Side-chain replacements in an antibody Fv modelled against CusF

The target is the cation efflux system protein CusF from an unclassified Variovorax: MAEGKVESVEPDSITISHGPVPSLKWPSMTMGFSKPDANAFAEVKPGDTVRFEFKEGGPMGYELLTVQRVQPGAKQ

The starting Fv, numbered sequentially along each chain, is: VH: QVQLQQSGAELARPGASVKLSCKASGYTFTHAIIQWLKQRPGQGLEWIGAIIPGSGRTKFTQKFKDKATLTADKSSTTAYMQLSSLASEDSAVYYCARINLFFPNIDYWGQGTTLTVSS VL: QAVVTQESALTTSPGETVTLTCRSSTGAITEFHNVNWVQEKPDHLFTGLIGGTSNRLPGVPARFSGSLIGDKAALIITGAQTEDEAIYFCALQEHWTSVFGGGTKLTVL

A model of the two together, with the target as the first chain:
């Protein structure tokens, strides 16, 4: 549903710099998305490019449903 | 309540370094980005750079890439900016401000730290 | 490198509606941009007012609103009060980078 670069991974959230989301009239933004639990999406690291789906809800306002790495983290 | 408390005024000589602090409280430190701004008298705000406290990732305006270093300490919920090779043009008030990651907005500001560089 | 332009100064009177504008050198400001409005009062007191172009931040008086007007973002103060005398900055937010305008000094006489 959206694609972006992971900026940080915390027990409660993943911060993503994502491209526009036209269906929601969202610009390119850096936002935090809630994780369903602390162990969710453990393969995801800062620097990864991901494709992700989310829903309204959770303490960050949006909760991740799926996260899939498109490209392993940037070189370096 | 959300608060950004900045360190006190600094006096420095040309060529020295200074480390300014920005203590965050009242929110989960990793739920916001900390950005830093410079304001000289009679001038607007210059964006220096920002740090994502969770990962330590940083970005800077090109002008400040070799001037400023940003760090964050999650255990003390404090962000730091070190300014190096100080010169008279570095005399200014420096602010930290957070960018809320719930929806990216600039909602809370520190009170500012005055830096004076004089010979 | 975007340059963000604002009116340098505006004067209004208590009770009047005043509109401050924000323009980008790179083109029209649209619903796909994120504009923040920030108030600076004397003694370097900065307060966020509007984020996401139109969303009033918690605790901000209802007289402040944000919108798009033509190619520009706008801060509208409906029923200005004497305490609204301040400098108002717009910032064009791109991810975690902010580009600030020069600020508009609002005088309320």
């Amino acid at each position: 549903m959206a694609e972006g670069k992971v900026e940080s991974v915390e027990p409660d959230s993943i911060t993503i710099s994502h491209g526009p989301v036209p269906s929601l009239k969202w610009p390119s933004m850096t936002m935090g998305f809630s994780k369903p639990d602390a162990n969710a999406f453990a393969e995801v690291k800062p620097g990864d490019t991901v494709r992700f789906e989310f829903k309204e809800g959770g303490p960050m306002g949006y909760e991740l449903l799926t996260v899939q790495r498109v490209q392993p983290g940037a070189k370096q | 309540q959300v608060q950004l408390q900045q360190s006190g005024a600094e006096l420095a000589r040309p060529g020295a370094s200074v480390k300014l602090s920005c203590k965050a409280s009242g929110y989960t430190f990793t739920h916001a980005i900390i950005q830093w701004l410079k304001q000289r008298p009679g001038q607007g705000l210059e964006w220096i750079g920002a740090i994502i406290p969770g990962s330590g990732r940083t970005k800077f305006t090109q002008k400040f890439k070799d001037k400023a270093t940003l760090t964050a300490d999650k255990s003390s919920t404090t962000a730091y900016m070190q300014l190096s090779s100080l010169a008279s043009e570095d005399s200014a008030v420096y602010y930290c401000a957070r960018i809320n990651l719930f929806f990216p907005n600039i909602d809370y500001w520190g009170q500012g730290t005055t830096l004076t560089v004089s010979s | 490198q975007a340059v963000v332009t604002q009116e340098s100064a505006l004067t209004t009177s208590p009770g009047e509606t005043v509109t401050l504008t924000c323009r980008s050198s790179t083109g029209a400001i649209t619903e796909f941009h994120n504009v923040n409005w920030v108030q600076e009062k004397p003694d370097h007191l900065f307060t966020g007012l509007i984020g996401g172009t139109s969303n009033r931040l918690p605790g901000v008086p209802a007289r402040f609103s944000g919108s798009l007007i033509g190619d520009k973002a706008a801060l509208i103060i409906t029923g200005a009060q004497t305490e609204d005398e301040a400098i108002y900055f717009c910032a064009l937010q791109e991810h975690w980078t902010s580009v600030f305008g020069g600020g508009t000094k609002l005088t309320v006489l």

All structures and binding effects described here are computed, so however plausible they seem, they are predictions and not measurements.

The first variant, with the starting design as its template, is heavy G54->R + heavy L101->T + light W96->F. Heavy G54 grazes target S8 and E10, and light W96 rests on target E7 and T30. Heavy L101 lies against target T15, T30 and M31, with a backbone hydrogen bond to G32. The combination is predicted to be severely damaging and is dropped. The smaller threonine and phenylalanine hardly reach the target, while the arginine presses on target E10 and nearby hydrogen bonds disappear. Lost packing and crowding could both contribute.

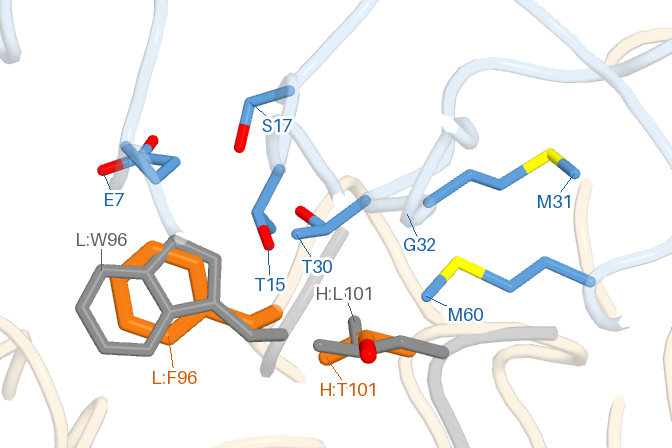
Heavy L101->T and light W96->F near target E7, T15, T30 and M31, with old side chains gray, new ones orange and target residues blue. Throughout, dashed lines are the polar contacts of just the one model drawn; only those that persist from model to model count as bonds in the text.

Light W96->Y puts a different aromatic ring where tryptophan meets target E7 and T30. The predicted effect is positive, and this becomes the template. Tyrosine keeps both contacts, heavy S55 reaches target P46, and light H95 trades a hydrogen bond to the backbone of target M29 for one to that of H18. A ring with a hydroxyl may suit this polar patch.

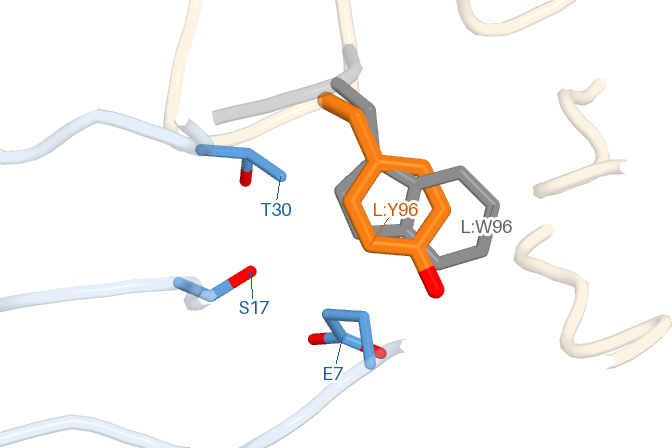
Light W96->Y beside target E7, S17 and T30.

Heavy G54->R is next tried alone, at the glycine skirting target S8 and E10. It is computed to be strongly unfavorable. Arginine contacts both residues, but heavy T30 leaves target E10 and heavy H31 loses its hydrogen bond to target D12. Although the charge complements glutamate, the bulk probably displaces neighbors, or the loop needs glycine's backbone freedom.

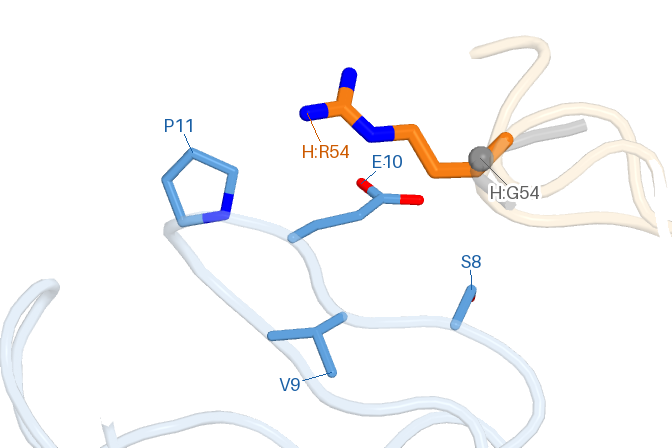
Heavy G54->R beside target S8, V9, E10 and P11.

In heavy I52->V + heavy P104->A + light T97->V, the original isoleucine touches target E7, the proline touches target M29 and M31, and the threonine has no lasting contact. The variant is predicted to be advantageous, and all three replacements enter the template. Heavy V52 still meets E7, heavy A104 keeps only M29, and light V97 stays off the target. Light Y96 gains a hydrogen bond to target E7, and light N34 reaches target P27. Smaller side chains may let the loops settle better, though no single replacement can be credited.

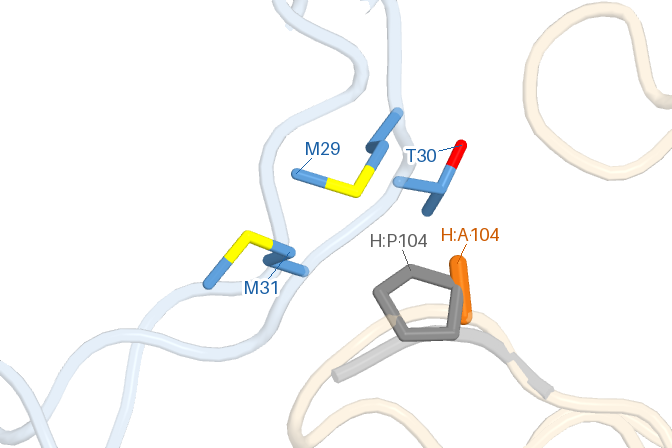
Heavy P104->A beside target M29, T30 and M31.

Heavy G54->E + heavy F102->I + light Y96->I alters the glycine near target E10, the phenylalanine on target M60, and the tyrosine on target E7 and T30. The predicted effect is strongly negative. The new glutamate sits near the like charge of E10, which loses its salt bridge to framework residue heavy K74. Heavy I102 only brushes M60, and light I96 gives up E7. Repulsion and the loss of aromatic contacts are both plausible causes.

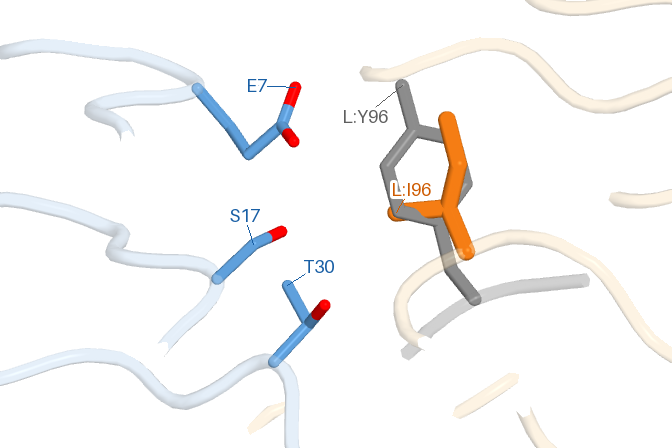
Light Y96->I beside target E7, S17 and T30.

Heavy H31->S shortens a residue that hydrogen-bonds to target D12 and leans on target M60. This is computed to be unfavorable, so histidine stays. Serine makes no stable contact and the heavy K74 salt bridge is lost, although heavy F103 gains target Y62. Serine can form hydrogen bonds but is probably too short to do so here.

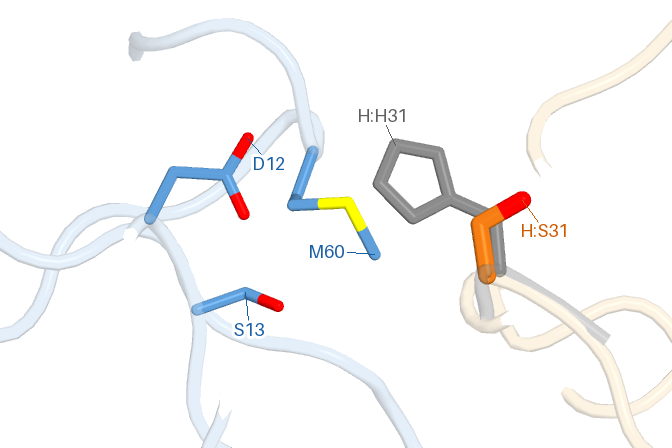
Heavy H31->S with target D12, S13 and M60.

The next variant is heavy L101->K + light E31->L + light Y96->N. Heavy L101 covers target T15, T30 and M31, light E31 grazes target P27, and light Y96 bonds to target E7. Together the replacements are predicted to be very damaging. Lysine hydrogen-bonds to target S13 and T15 but leaves T30 and M31, light L31 meets target K25, and light N96 loses E7. The new polar bonds apparently cannot make up for the lost contacts and the cost of partly burying a charge.

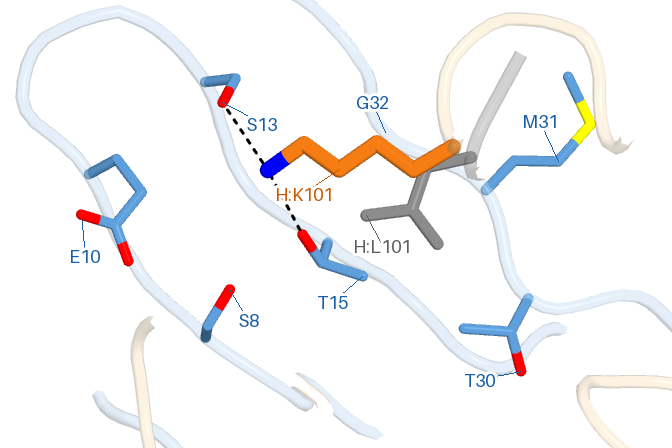
Heavy L101->K among target S13, T15, T30, M31 and G32.

Heavy V52->I + heavy G54->K + heavy L101->T changes the valine on target E7, the glycine near target S8 and E10, and the leucine on target T15, T30 and M31. The result is computed to be highly unfavorable. Isoleucine keeps E7, lysine presses on S8 and E10, and heavy K74 loses its salt bridge. Threonine retains M31 and the backbone bond but not T15 or T30. The result fits a need for glycine at heavy 54, though the reduced packing may matter too.

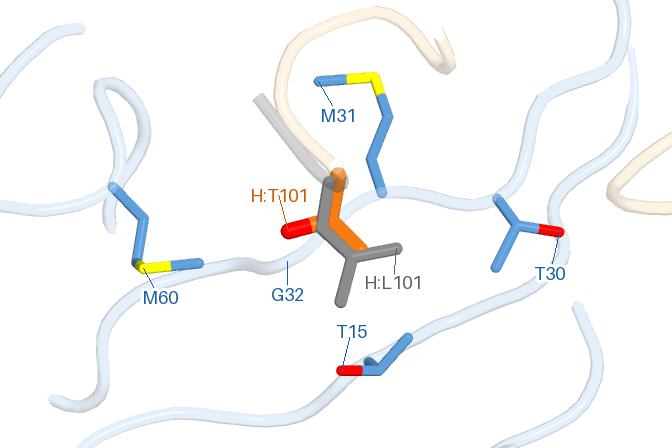
Heavy L101->T with target T15, T30, M31 and G32.

Heavy R57->S + light N34->W replaces an arginine that forms a salt bridge with target E7, close to the like-charged target K5, and an asparagine on target P27. The predicted effect is negative. Serine scarcely reaches E7, and light Y96 loses its hydrogen bond there. Tryptophan spans P27 and target M29, while heavy A104 loses M29. The salt bridge may be worth more than any relief from repulsion by K5.

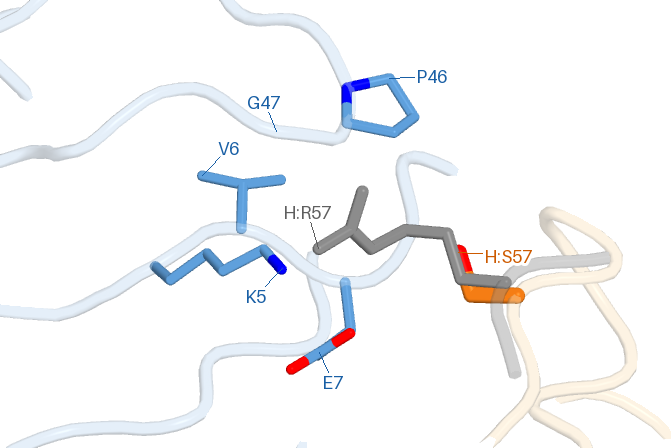
Heavy R57->S near target K5, E7 and P46.

Heavy R57->S + heavy I99->S + light N34->Y revisits those partners of target E7 and P27 and adds an isoleucine with no persistent target contact. This variant is predicted to be severely damaging. The salt bridge again disappears, and tyrosine spans target P27 and M29. Heavy S99 stays off the target, so contacts do not readily explain the larger penalty; the isoleucine might support its loop from within.

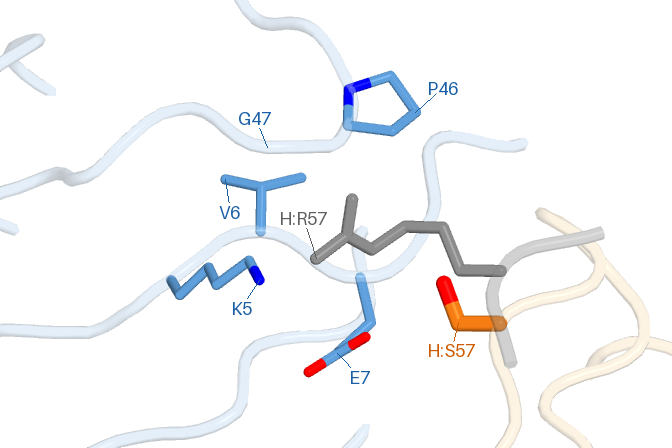
Heavy R57->S with target K5, V6, E7, P46 and G47.

Light F32->Y + light H95->F + light Y96->R replaces three rings. Light F32 lies on target P20 and P22, and light Y96 on target E7 and T30. Light H95 touches target S17, S28 and M29 and bonds to the backbone of H18. The predicted effect is strongly negative. In the altered pose, light Y32 keeps only P20, light F95 moves onto E7 and T30, and the arginine finds no stable partner. The histidine and tyrosine at light 95 and 96 probably help position their loop.

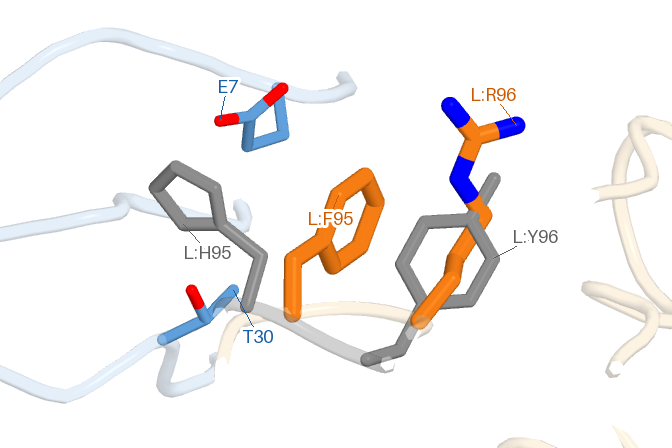
Light H95->F and light Y96->R near target E7 and T30, with the old binder laid onto the new pose.

In heavy A104->L + light E31->A + light H33->Q, the original alanine touches target M29, and both light residues skim target P27. The set is computed to be very unfavorable. Leucine reaches target M29 and T30, while the light replacements remain marginal. Light N34 loses P27, and heavy F102 shifts from target M60 to Y62. The larger residue at heavy 104 may wedge its neighbors out of place.

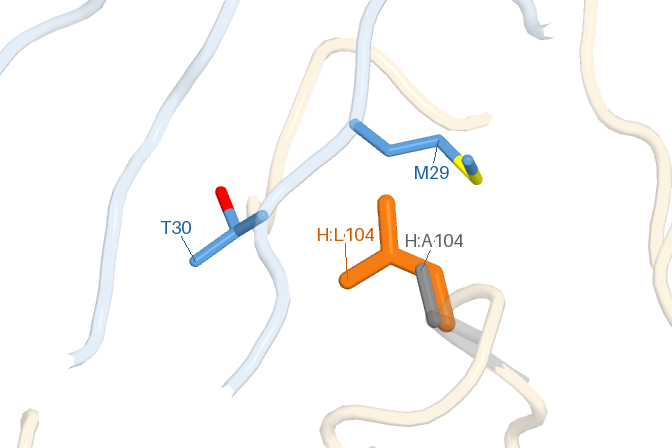
Heavy A104->L beside target M29 and T30.

Heavy T30->H + heavy A32->G changes a threonine resting on target E10 and an alanine with no lasting contact. The pair is computed to be favorable and joins the template. Histidine keeps E10 and adds a hydrogen bond to target D12, while glycine stays off the target. A longer hydrogen-bond donor plausibly suits this acidic patch, though glycine could also help by relaxing the loop.

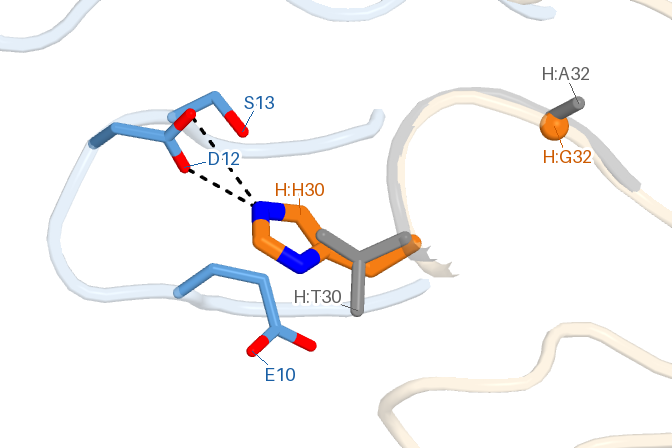
Heavy T30->H and heavy A32->G near target E10, D12 and S13.

Light N34->Y, now alone, enlarges the residue on target P27. It is predicted to be tolerated, with no clear gain, and the template keeps asparagine. Tyrosine adds target M29 without disturbing other contacts. This suggests that the earlier penalty in its company came mainly from heavy R57->S, heavy I99->S or the combination.

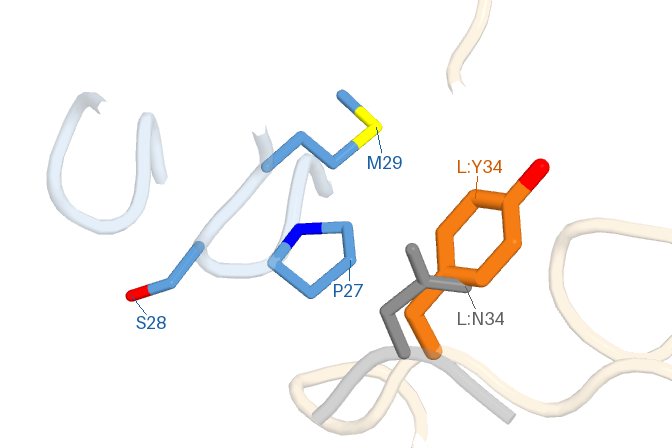
Light N34->Y beside target P27, S28 and M29.

Heavy L101->I + heavy F102->Y alters the leucine on target T15, T30 and M31 and the phenylalanine on target M60. The predicted effect is neutral, leaving the template unchanged. Isoleucine shifts onto target M31, G32 and M60 with the backbone bond intact, tyrosine keeps M60, and heavy I33 picks up T30. Similar size and character seem sufficient here.

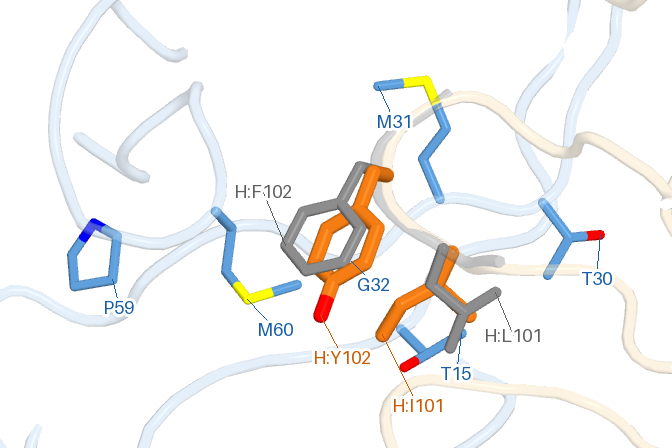
Heavy L101->I and heavy F102->Y with target T30, M31, G32 and M60.

Heavy V52->I + light F32->D replaces the valine on target E7 and the ring on target P20 and P22. The variant is predicted to be tolerated but is not carried forward. Isoleucine keeps E7, although light Y96 loses its hydrogen bond there. Aspartate retains P20 and makes a backbone hydrogen bond with target S28, so gains and losses may cancel.

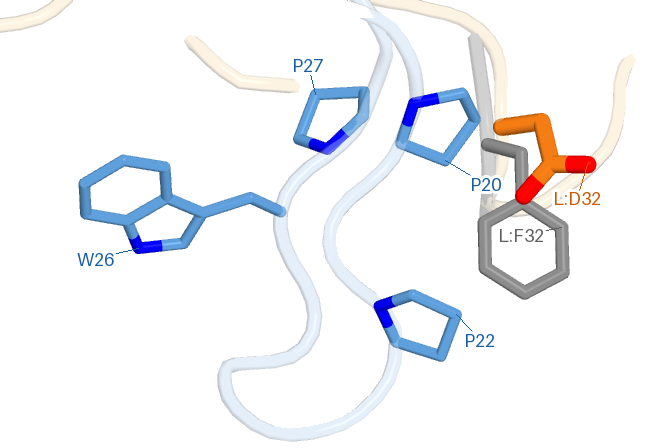
Light F32->D near target P20, P22, W26 and P27.

Heavy L101->F + light E31->P changes the leucine whose backbone pairs with target G32 and the glutamate at the edge of target P27. This is predicted to be highly damaging. Phenylalanine keeps the leucine's packing partners and adds target G32 and M60, but the backbone bond is gone. Heavy F102 loses M60, heavy F103 loses target M31, and the proline remains peripheral. The ring is probably too bulky, though proline could also distort its own loop.

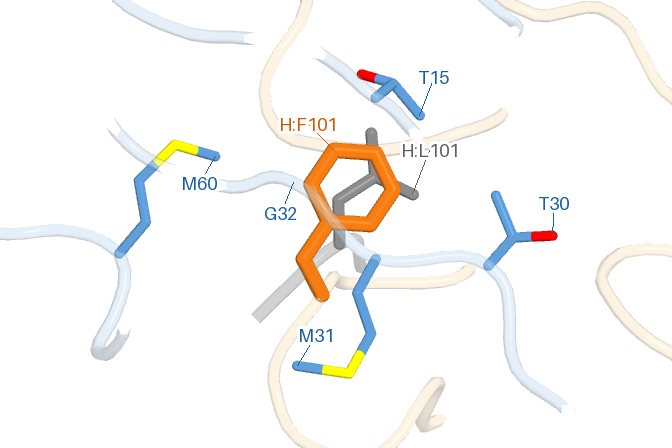
Heavy L101->F among target T15, T30, M31, G32 and M60.

Light E31->D shortens the glutamate that grazes target P27. The predicted effect is negligible, and the template stands. Aspartate only brushes target K25 and P27, consistent with a conservative change at the rim of the interface.

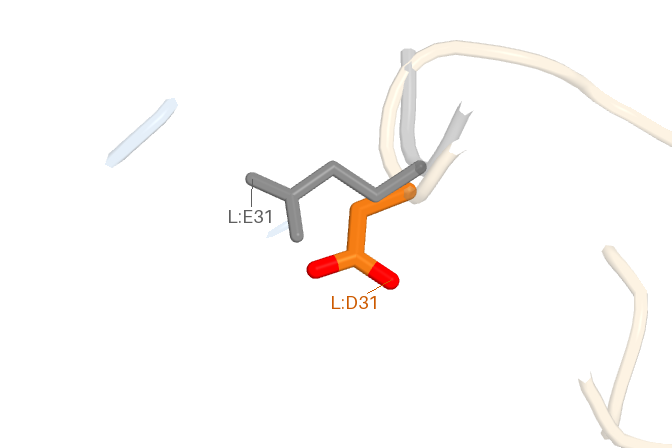
Light E31->D, with no target residue close enough to be drawn.

The best design carries heavy T30->H + heavy A32->G + heavy I52->V + heavy P104->A + light W96->Y + light T97->V. Its interface is modelled with confidence, and it is computed to be far more favorable than the start.

Its sequence is: VH: QVQLQQSGAELARPGASVKLSCKASGYTFHHGIIQWLKQRPGQGLEWIGAIVPGSGRTKFTQKFKDKATLTADKSSTTAYMQLSSLASEDSAVYYCARINLFFANIDYWGQGTTLTVSS VL: QAVVTQESALTTSPGETVTLTCRSSTGAITEFHNVNWVQEKPDHLFTGLIGGTSNRLPGVPARFSGSLIGDKAALIITGAQTEDEAIYFCALQEHYVSVFGGGTKLTVL

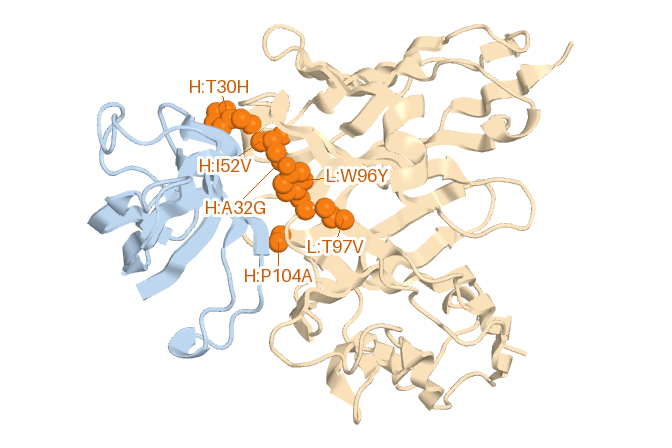
The final complex, with the target pale blue, the binder pale orange and the side chains that differ from the start as orange spheres.

Along the target's acidic stretch, the predictions favor well-placed hydrogen-bond donors and positive charges: histidines at heavy 30 and 31 for target D12, heavy K74 for target E10, and heavy R57 and light Y96 for target E7, whose backbone also bonds to heavy S55. Complementary charge alone is not enough. Every variant with a long charged residue at heavy 54 is predicted to be much worse, so glycine is preferred there.

Around target M29 to G32 and M60, the predictions favor nonpolar packing of the right size: leucine or isoleucine at heavy 101 with its backbone bond to target G32 preserved, aromatic rings at heavy 102 and 103, and a small residue at heavy 104. Light H95 adds polar contact alongside, while light 31, 32 and 34 appear more forgiving. Although the evidence comes from combined replacements, the predictions argue against polar or bulky residues at heavy 101, enlarging heavy 104, removing the heavy R57 salt bridge, and giving up the aromatic hydrogen-bond donor at light 96.